Nanobody variants against an antibiotic biosynthesis monooxygenase

Target, antibiotic biosynthesis monooxygenase from Acetobacteraceae (possibly a single domain): MAGELTVIAELSIPPENREKFLEMCAYDSKHSNADEPDCHSFDVMTSNEDPNLIVLVEIYRDQAAFDVHLKTPHFQKFAEAVKTLGAKENNVRFFTRTAP

Starting nanobody, numbered sequentially rather than by an antibody scheme: EVQLVESGGGLVQPGGSLRLSCAASGVTFFFNAMGWFRQAPGKGREFVATHRRIYPGDRTNYADSVKGRFTISRDNAGNSVYLQMNSLRAEDTAVYYCLFIDSPLPDSPDAEKYWGQGTQVTVSS

Predicted structure:
């Protein structure tokens, strides 16, 4: 859909915390999809080449919708998990869909 | 663990320039804030400048006393912040502290703040 904001976050995780971190990614995904009317999708992906590299692909109606996401209780719980499980956000990139 | 390494302070004449650097390691969040505060002898710590990595586009803020003279910037990786100080005055004499806020919501009262050990800037004839 034209004008939608795509957010792609890449994270690294210590191997010993990978499974717990994936549970928290799934928690954030589930609540983002269920509780945010303007979150259009939130996908959690693992790298086939590096098992400790995780990518989140999130689609929001616009930047205002993303700003709402950052203030949700589920994002705050996820952000705390990022710190406590030793994850690191390697980059976060923003895209506008132009096709289809 | 977050560590901050500051450099670039020194002695300079009025009207001179200095460039401060602060390198952060142990960074968790890509979107975060970095900045500079200063403390003159016998005074409290005062705000100088901030650089917020946010979308869309990073934002900078300056204290009124330094606008037009100081410029805050970041490297491409975003783990180092710089303060270019031009047209320095005696009242700019202070210990300059790097501030790092490792949070995508740096204005939140829960945002974790880290301070450098400080670098001395002295402006005198």
């Amino acid at each position: 859909m034209a004008g939608e904001l795509t957010v792609i976050a890449e994270l690294s995780i210590p191997p010993e915390n990978r499974e717990k971190f994936l549970e928290m990614c799934a928690y954030d995904s589930k609540h983002s999809n269920a509780d945010e009317p303007d979150c259009h999708s939130f996908d959690v992906m693992t790298s086939n080449e590096d098992p400790n590299l995780i990518v989140l692909v999130e689609i929001y109606r616009d930047q205002a919708a993303f700003d709402v996401h950052l203030k949700t209780p589920h994002f705050q719980k996820f952000a705390e998990a990022v710190k406590t499980l030793g994850a690191k956000e390697n980059n976060v990139r923003f895209f506008t869909r132009t096709a289809p | 663990e977050v560590q901050l390494v500051e450099s670039g302070g020194g002695l300079v004449q009025p009207g001179g320039s200095l460039r401060l650097s602060c390198a952060a390691s142990g960074v968790t969040f890509f979107f975060n804030a970095m900045g500079w505060f200063r403390q003159a002898p016998g005074k409290g710590r005062e705000f100088v400048a901030t650089h917020r990595r946010i979308y869309p586009g990073d934002r900078t803020n300056y204290a009124d006393s330094v606008k037009g003279r100081f410029t805050i910037s970041r490297d491409n990786a975003g783990n180092s912040v710089y303060l270019q100080m031009n047209s320095l005055r005696a009242e700019d004499t202070a210990v300059y502290y790097c501030l790092f806020i490792d949070s995508p919501l740096p204005d939140s009262p829960d945002a974790e703040k880290y301070w450098g050990q400080g670098t001395q800037v002295t402006v005198s004839s």

Nothing here was measured, and every structure and outcome is a computed prediction.

The first substitution, Y55G in the binder's CDR2, was predicted to hurt binding. Y55 had rested against target L5, Q63 and F94 and shared a backbone hydrogen bond with Q63. Glycine has no side chain to cover that partly hydrophobic patch, and the variant could not be placed on the target with confidence. With the rest of the binder as it then was, the loop apparently could not make up for the missing ring. The starting design was kept.

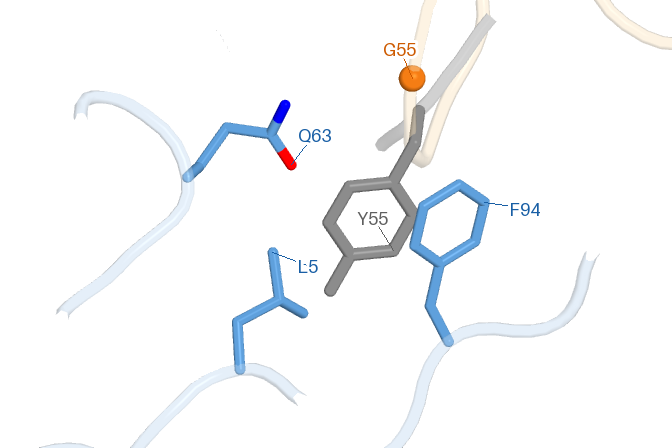
Y55G beside target L5, Q63 and F94, with the old side chain gray, the new one orange and target residues blue, as in all the close-ups. These views use one predicted model apiece and draw its polar contacts as dashes; only those that persist from model to model count as bonds in the text.

I read E112R, in CDR3, as a large loss for predicted binding. Binder E112 had formed a salt bridge with K83 on a target helix, and with arginine there no reliable model of the complex emerged. The likely reason was the charge reversal, which removed the lysine's partner and put another positive group in its place. E112 stayed.

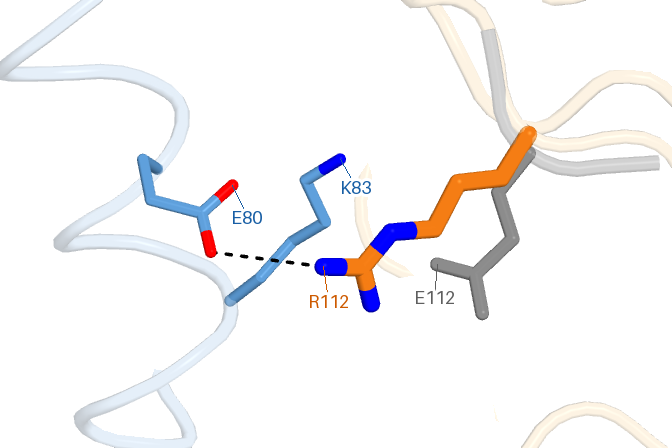
E112R with target E80 and K83.

Tried F31L in CDR1; modelled binding to the target rose. Binder F31 had lain against the target's strand residues V92 and F94. Leucine kept both, reached the helix residue F66 as well, and added a backbone hydrogen bond to target E89. Packing against E89 also passed from binder F29 to F30. A smaller, branched hydrophobic side chain may have settled into this nonpolar spot more easily than a flat ring, letting the loop sit closer. The F31L variant became the best design so far.

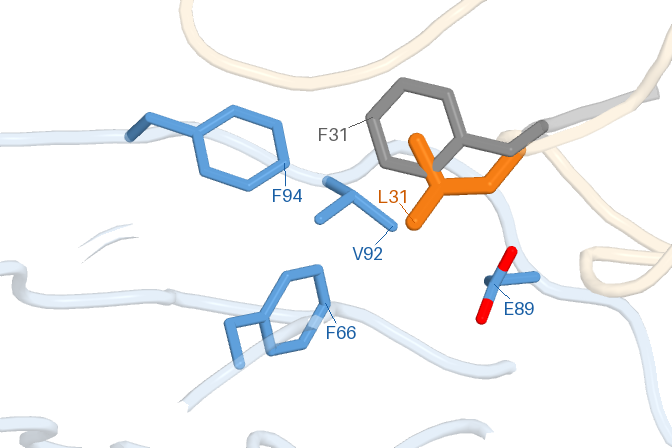
F31L among target F66, E89, V92 and F94.

With L105Y in CDR3, the modelled complex seemed more loosely bound. Binder L105 had leaned on the target's helix residues L70 and K71, whereas tyrosine held only K71. In CDR1, F29 took the contact with target E89 back from F30, and L31 lost its backbone hydrogen bond to that residue. The longer ring with its polar tip probably matched L70 less well than leucine did. The substitution was dropped.

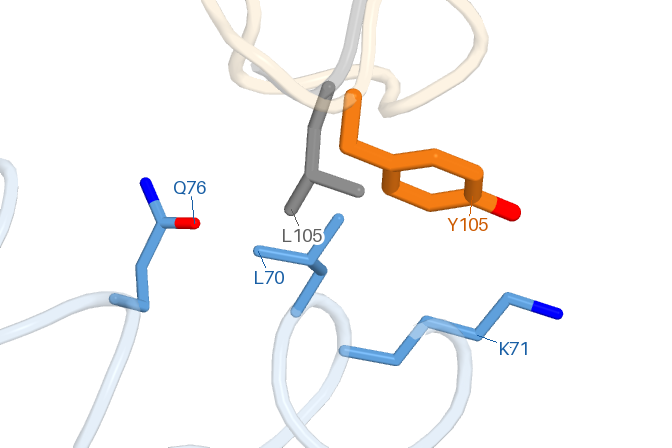
L105Y near target L70, K71 and Q76.

There was reason to expect that P56W, in CDR2, would make binding weaker. Binder P56 had only grazed target Q63, and tryptophan, for all its size, did no more than brush Q63 and T96. Meanwhile binder Y55 lost its backbone hydrogen bond to Q63. Proline may have been holding the backbone in a shape that suited the neighbouring tyrosine, and the large ring brought little in exchange. P56 was retained.

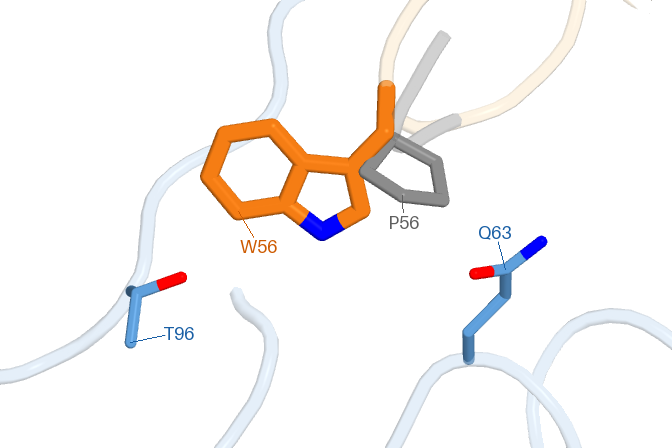
P56W with target Q63 and T96.

F30M, in CDR1, appeared from the prediction to hurt binding. Binder F30 had lain along target E89, N91 and V92, with a backbone hydrogen bond to E89. Methionine kept that bond and the packing on E89 and N91, but traded V92 for N90. Next door, L31 lost both its hold on V92 and its backbone hydrogen bond to E89. New packing of binder F29 on E89 and of D102 on target K83 did not compensate. A broad aromatic face seemed to seat the loop on this strand better than a thin, flexible chain, and F30 stayed.

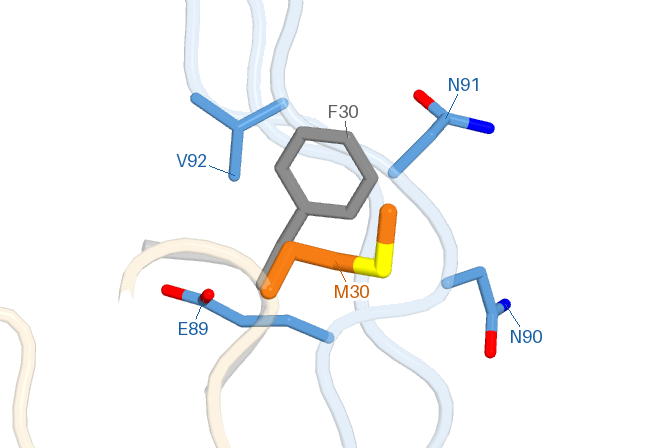
F30M along target E89, N90, N91 and V92.

To my eye, P104T in CDR3 was a large loss in predicted affinity. Binder P104 had sat against the ring of F75 on a target helix, and the threonine variant gave no dependable arrangement of the two proteins. Proline offers a compact nonpolar surface to an aromatic ring and also restricts the backbone. Threonine is more polar and less constraining, so either change could have been responsible. The substitution was not kept.

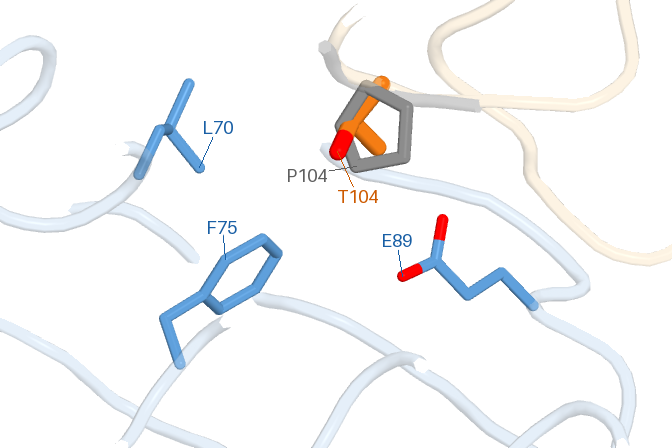
P104T near target L70, F75 and E89.

Tried D102E in CDR3; binding dropped, according to the model. In this comparison both the binder's aspartate and the glutamate replacing it made only light contact with target K83. The visible changes were in CDR1, where F29 picked up target E89 and L31 lost its backbone hydrogen bond to it. The charge was unchanged, and the local contacts did not explain the result. The best design so far still carried F31L alone.

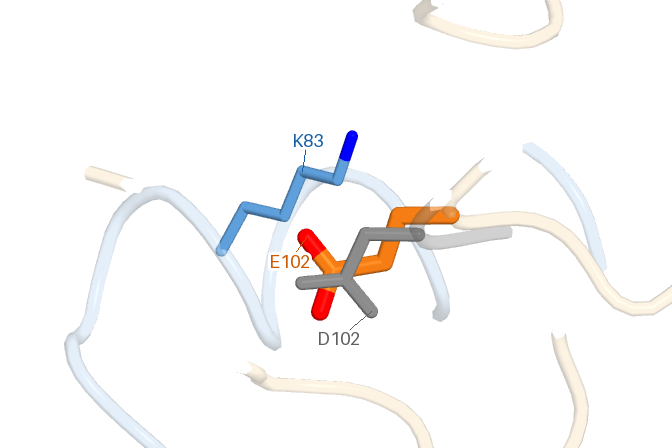
D102E next to target K83.

With F29L in CDR1, the predicted complex was far more loosely bound. Binder F29 had covered A79, V82 and K83 on a target helix. Leucine kept A79 and V82 but exchanged K83 for E89, while binder F30 lost its packing on E89 and L31 its backbone hydrogen bond there. Binder D102 gained packing and a salt bridge with K83, which did not rescue the variant. Hydrophobic character alone was evidently not enough, and the ring was probably needed to span the helix surface out to the lysine's aliphatic stem. F29 stayed.

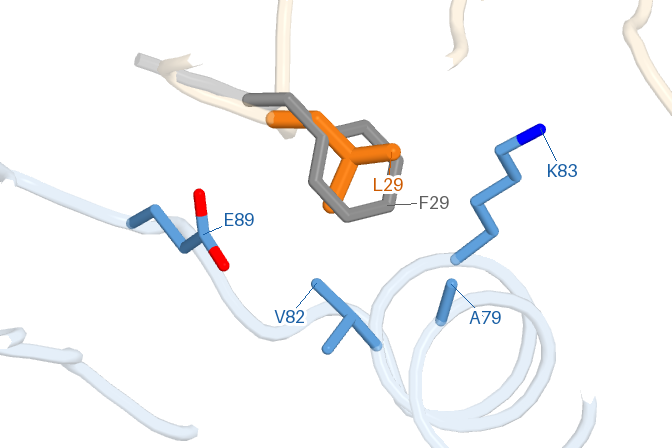
F29L with target A79, V82, K83 and E89.

The model gave reason to expect stronger binding from I54G, in CDR2. Binder I54 had made no consistent contact with the target, and glycine only just reached target F94. So faint a contact hardly accounted for the gain. Possibly the removal of a bulky, β-branched side chain let the loop adopt a more comfortable shape. I54G joined F31L in the best design so far.

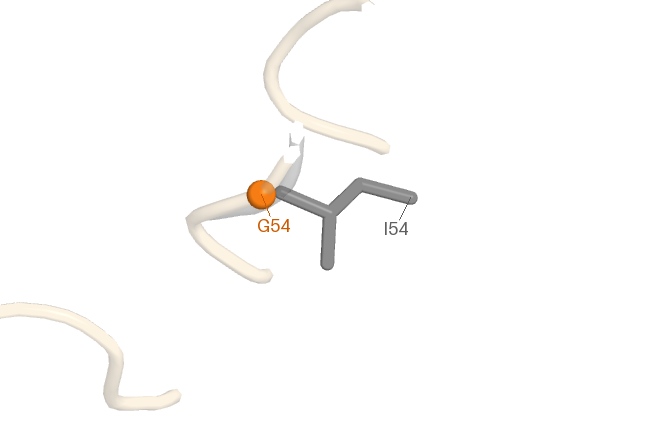
I54G, with no target residue near enough to be drawn.

P56Q seemed, in the model, to hurt binding. Binder P56 was by now packed against target Q63, which glutamine merely skimmed. As with tryptophan at this position, binder Y55 lost its backbone hydrogen bond to Q63. Two very different replacements had thus broken the same bond, which supported the idea that proline helped position the loop while tyrosine preceded it. P56 was kept.

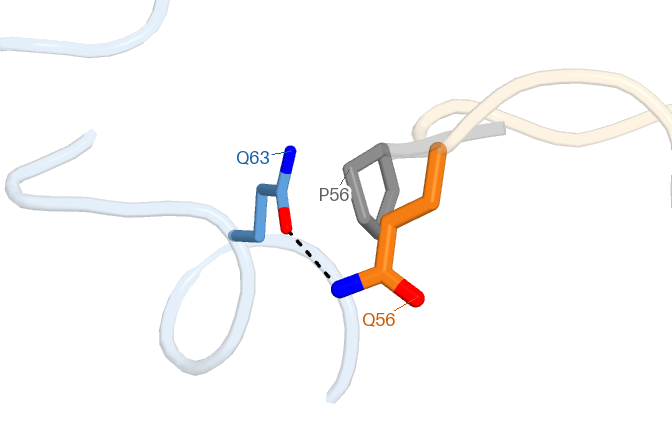
P56Q beside target Q63.

As I saw it, F29V was a large loss for computed binding. Where the binder's phenylalanine had packed against target A79, V82 and K83, valine made only glancing contact with K83 and E89. Binder L31 again lost its backbone hydrogen bond to E89. Valine was probably too short to bridge the gap to the helix, consistent with a need for the full ring. It was not carried forward.

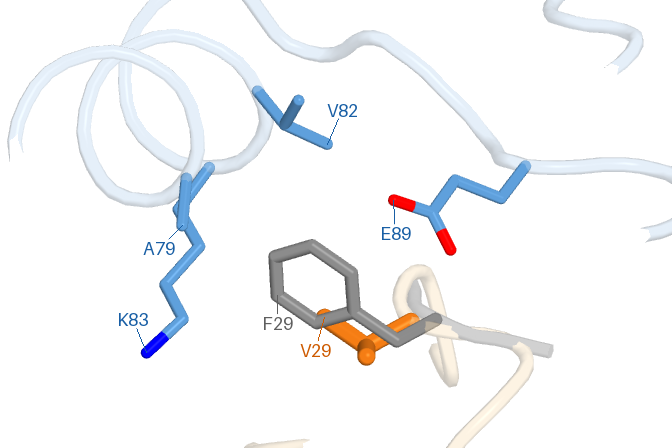
F29V with target A79, V82, K83 and E89.

Tried Y55G again, now on the design carrying F31L and I54G; predicted binding rose. The binder's tyrosine had still been packed against target L5, Q63 and F94, with its backbone hydrogen bond to Q63, and glycine made only slight contact with Q63 and F94. This time, however, the neighbours took over. Binder G54 formed a backbone hydrogen bond to Q63, and P56 moved off Q63 onto L5 and F94, the hydrophobic surface the tyrosine had vacated.

The same substitution had been predicted to weaken the starting design, so its effect depended on its surroundings. Adjacent glycines plausibly gave CDR2 the freedom to rearrange, although F31L was also present and its part was not tested separately. The best design so far now carried F31L, I54G and Y55G.

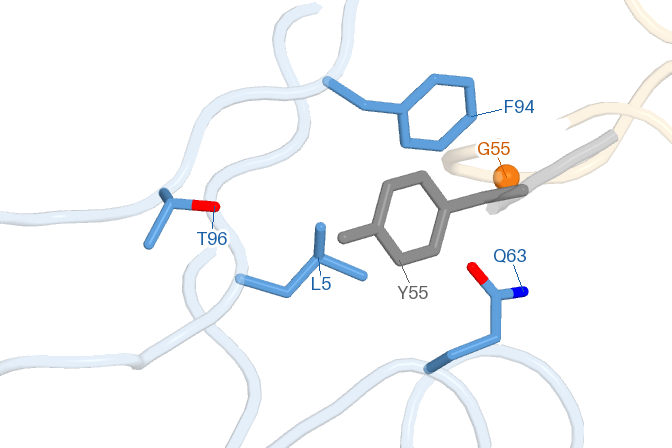
Y55G with target L5, Q63, F94 and T96.

With F30W, the modelled complex seemed about as tightly bound as before. Tryptophan preserved the binder's backbone hydrogen bond to target E89 and the packing on E89, N91 and V92, giving up only N90. Unlike methionine, it stayed on V92, which suggested that this strand surface accepted an aromatic ring of either size. With no clear gain, F30 remained.

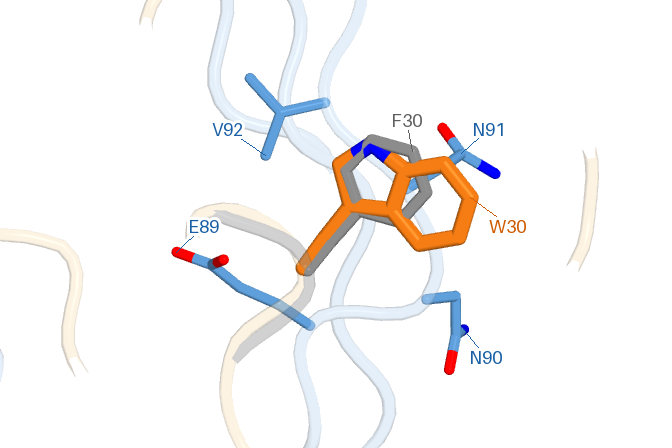
F30W along target E89, N90, N91 and V92.

L31S could be expected, on the prediction, to weaken binding. Serine kept the backbone hydrogen bond to target E89 and added a further hydrogen bond to it, but lost the leucine's packing on F66, V92 and F94. Elsewhere, the backbone hydrogen bonds from binder V27 to target K88 and from binder G54 to target Q63 disappeared. Binder L105 shifted from target K71 to F75, and P56 regained Q63. The extra polar bond apparently could not pay for leaving a hydrophobic spot empty. L31 was retained.

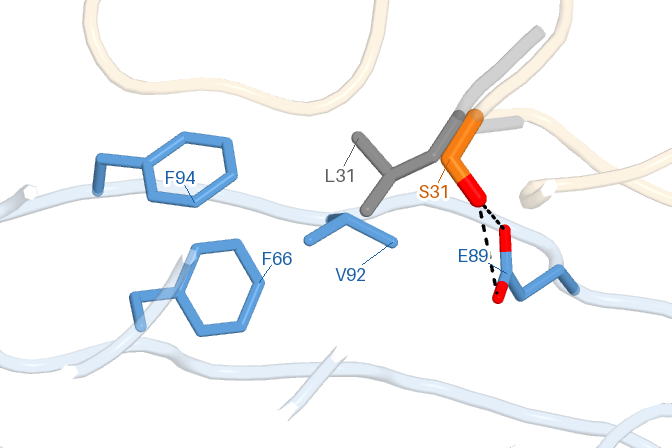
L31S among target F66, E89, V92 and F94.

F29Q looked, by computation, to hurt binding badly. Glutamine only brushed target A79, K83 and E89, in place of the phenylalanine's firm contact with A79, V82 and K83. Binder V27 lost its backbone hydrogen bond to target K88, and F30 came off N90. New contacts appeared in the other loops: binder R52 formed a salt bridge with target D67, R59 met Q63, and P104 met L70. These did not offset what was probably the main cost, a polar amide facing a largely nonpolar patch. F29 stayed.

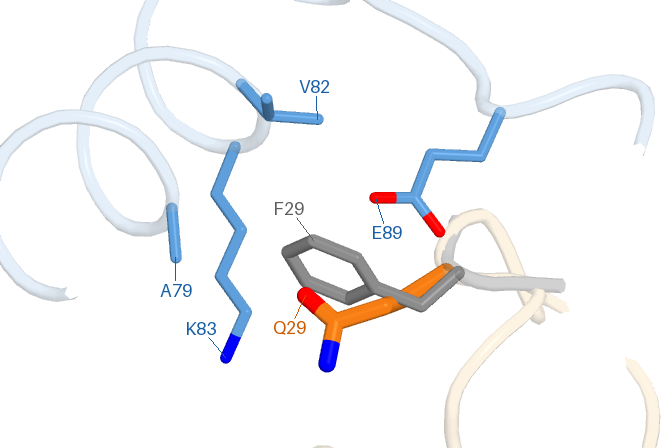
F29Q with target A79, V82, K83 and E89.

I took P56L to be a non-event for predicted binding. In the rearranged CDR2, binder P56 had rested on target L5 and F94. Leucine kept L5, let go of F94 and gained a backbone hydrogen bond to Q63, while binder F29 picked up target E89 and F30 lost N90. The exchanges seemed to balance. With Y55 gone and this position facing hydrophobic residues, another nonpolar side chain could apparently stand in for proline. The best design so far kept P56.

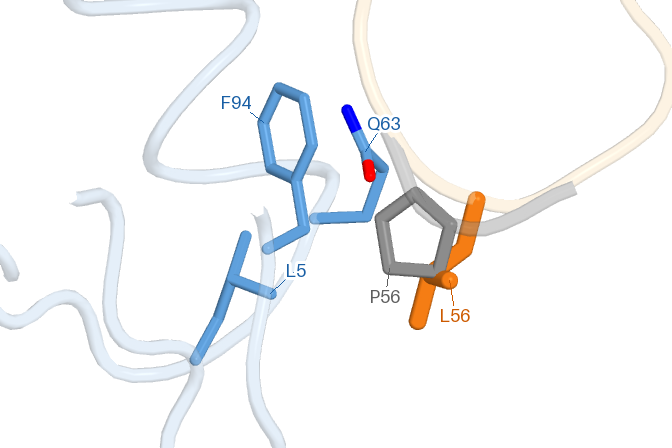
P56L with target L5, Q63 and F94.

Tried F29N; computed binding dropped steeply. The binder's ring had been seated on target A79, V82 and K83, and with asparagine the model could not settle on a bound position. There were no trustworthy new contacts to inspect, but a short, polar side chain would lack both the reach and the nonpolar surface that this site seemed to need. The variant was set aside.

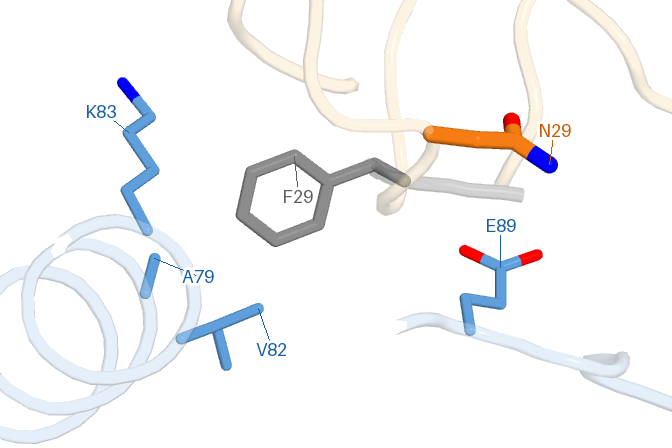
F29N with target A79, V82, K83 and E89.

With F29E, the complex was predicted to be much more loosely bound. Once more the binder's packing on target A79, V82 and K83 gave way to an uncertain placement. Glutamate might in principle have paired with K83, but it would also have put a charge against nonpolar residues and near the target's acidic E89. As with the other replacements here, losing the aromatic ring was the likeliest common cause. F29 was kept.

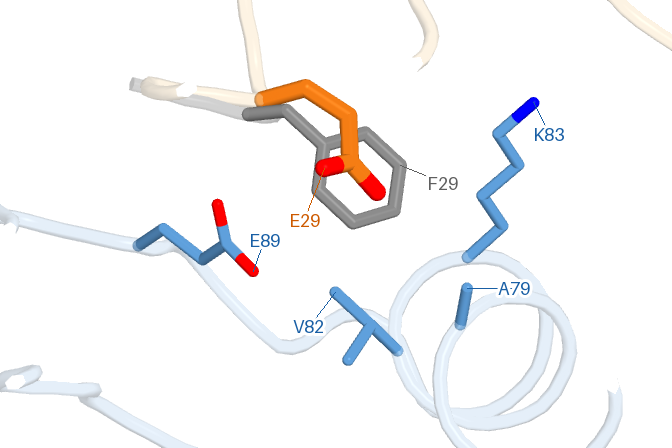
F29E with target A79, V82, K83 and E89.

The best design overall carried F31L, I54G and Y55G. It was predicted to bind far better than the starting nanobody, and its interface was modelled with confidence.

Final sequence: EVQLVESGGGLVQPGGSLRLSCAASGVTFFLNAMGWFRQAPGKGREFVATHRRGGPGDRTNYADSVKGRFTISRDNAGNSVYLQMNSLRAEDTAVYYCLFIDSPLPDSPDAEKYWGQGTQVTVSS

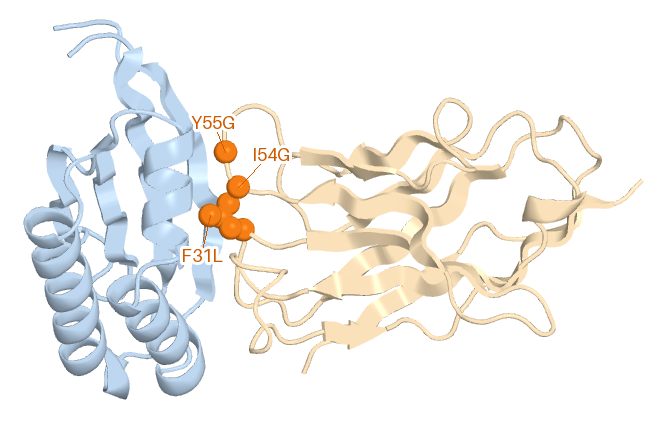
The whole final complex, with the target pale blue, the binder pale orange and the side chains that differ from the start shown as orange spheres.

For this target, the predictions favored a binder that laid CDR1 along the strand residues K88 to V92, held by backbone hydrogen bonds from binder V27 to target K88 and from binder T28, F30 and L31 to target E89. Binder position 29 wanted phenylalanine against target A79, V82 and K83, and every aliphatic, polar or acidic replacement tried there carried a large predicted cost. Position 30 did best with an aromatic ring, phenylalanine or tryptophan, rather than methionine. Position 31 favored leucine against target F66, V92 and F94, over both the larger phenylalanine and the small, polar serine.

In CDR2, the predictions favored glycines at binder positions 54 and 55, with proline or leucine at 56 covering target L5 and the loop hydrogen-bonding to Q63. Removing Y55 helped only in the design that already had F31L and I54G, and while Y55 was present, tryptophan and glutamine at 56 were both unfavorable. Binder R59 paired with target D67 in the final model, though no variant tested it.

In CDR3, the predictions favored binder P104 against target F75, L105 against L70 and K71, and acidic partners for K83, with aspartate at 102 and glutamate at 112. They argued against threonine at 104, tyrosine at 105, the longer acid at 102 and, strongly, a positive charge at 112. Across the interface, added hydrogen bonds or salt bridges did not make up for lost hydrophobic packing at positions 29 and 31 in the models.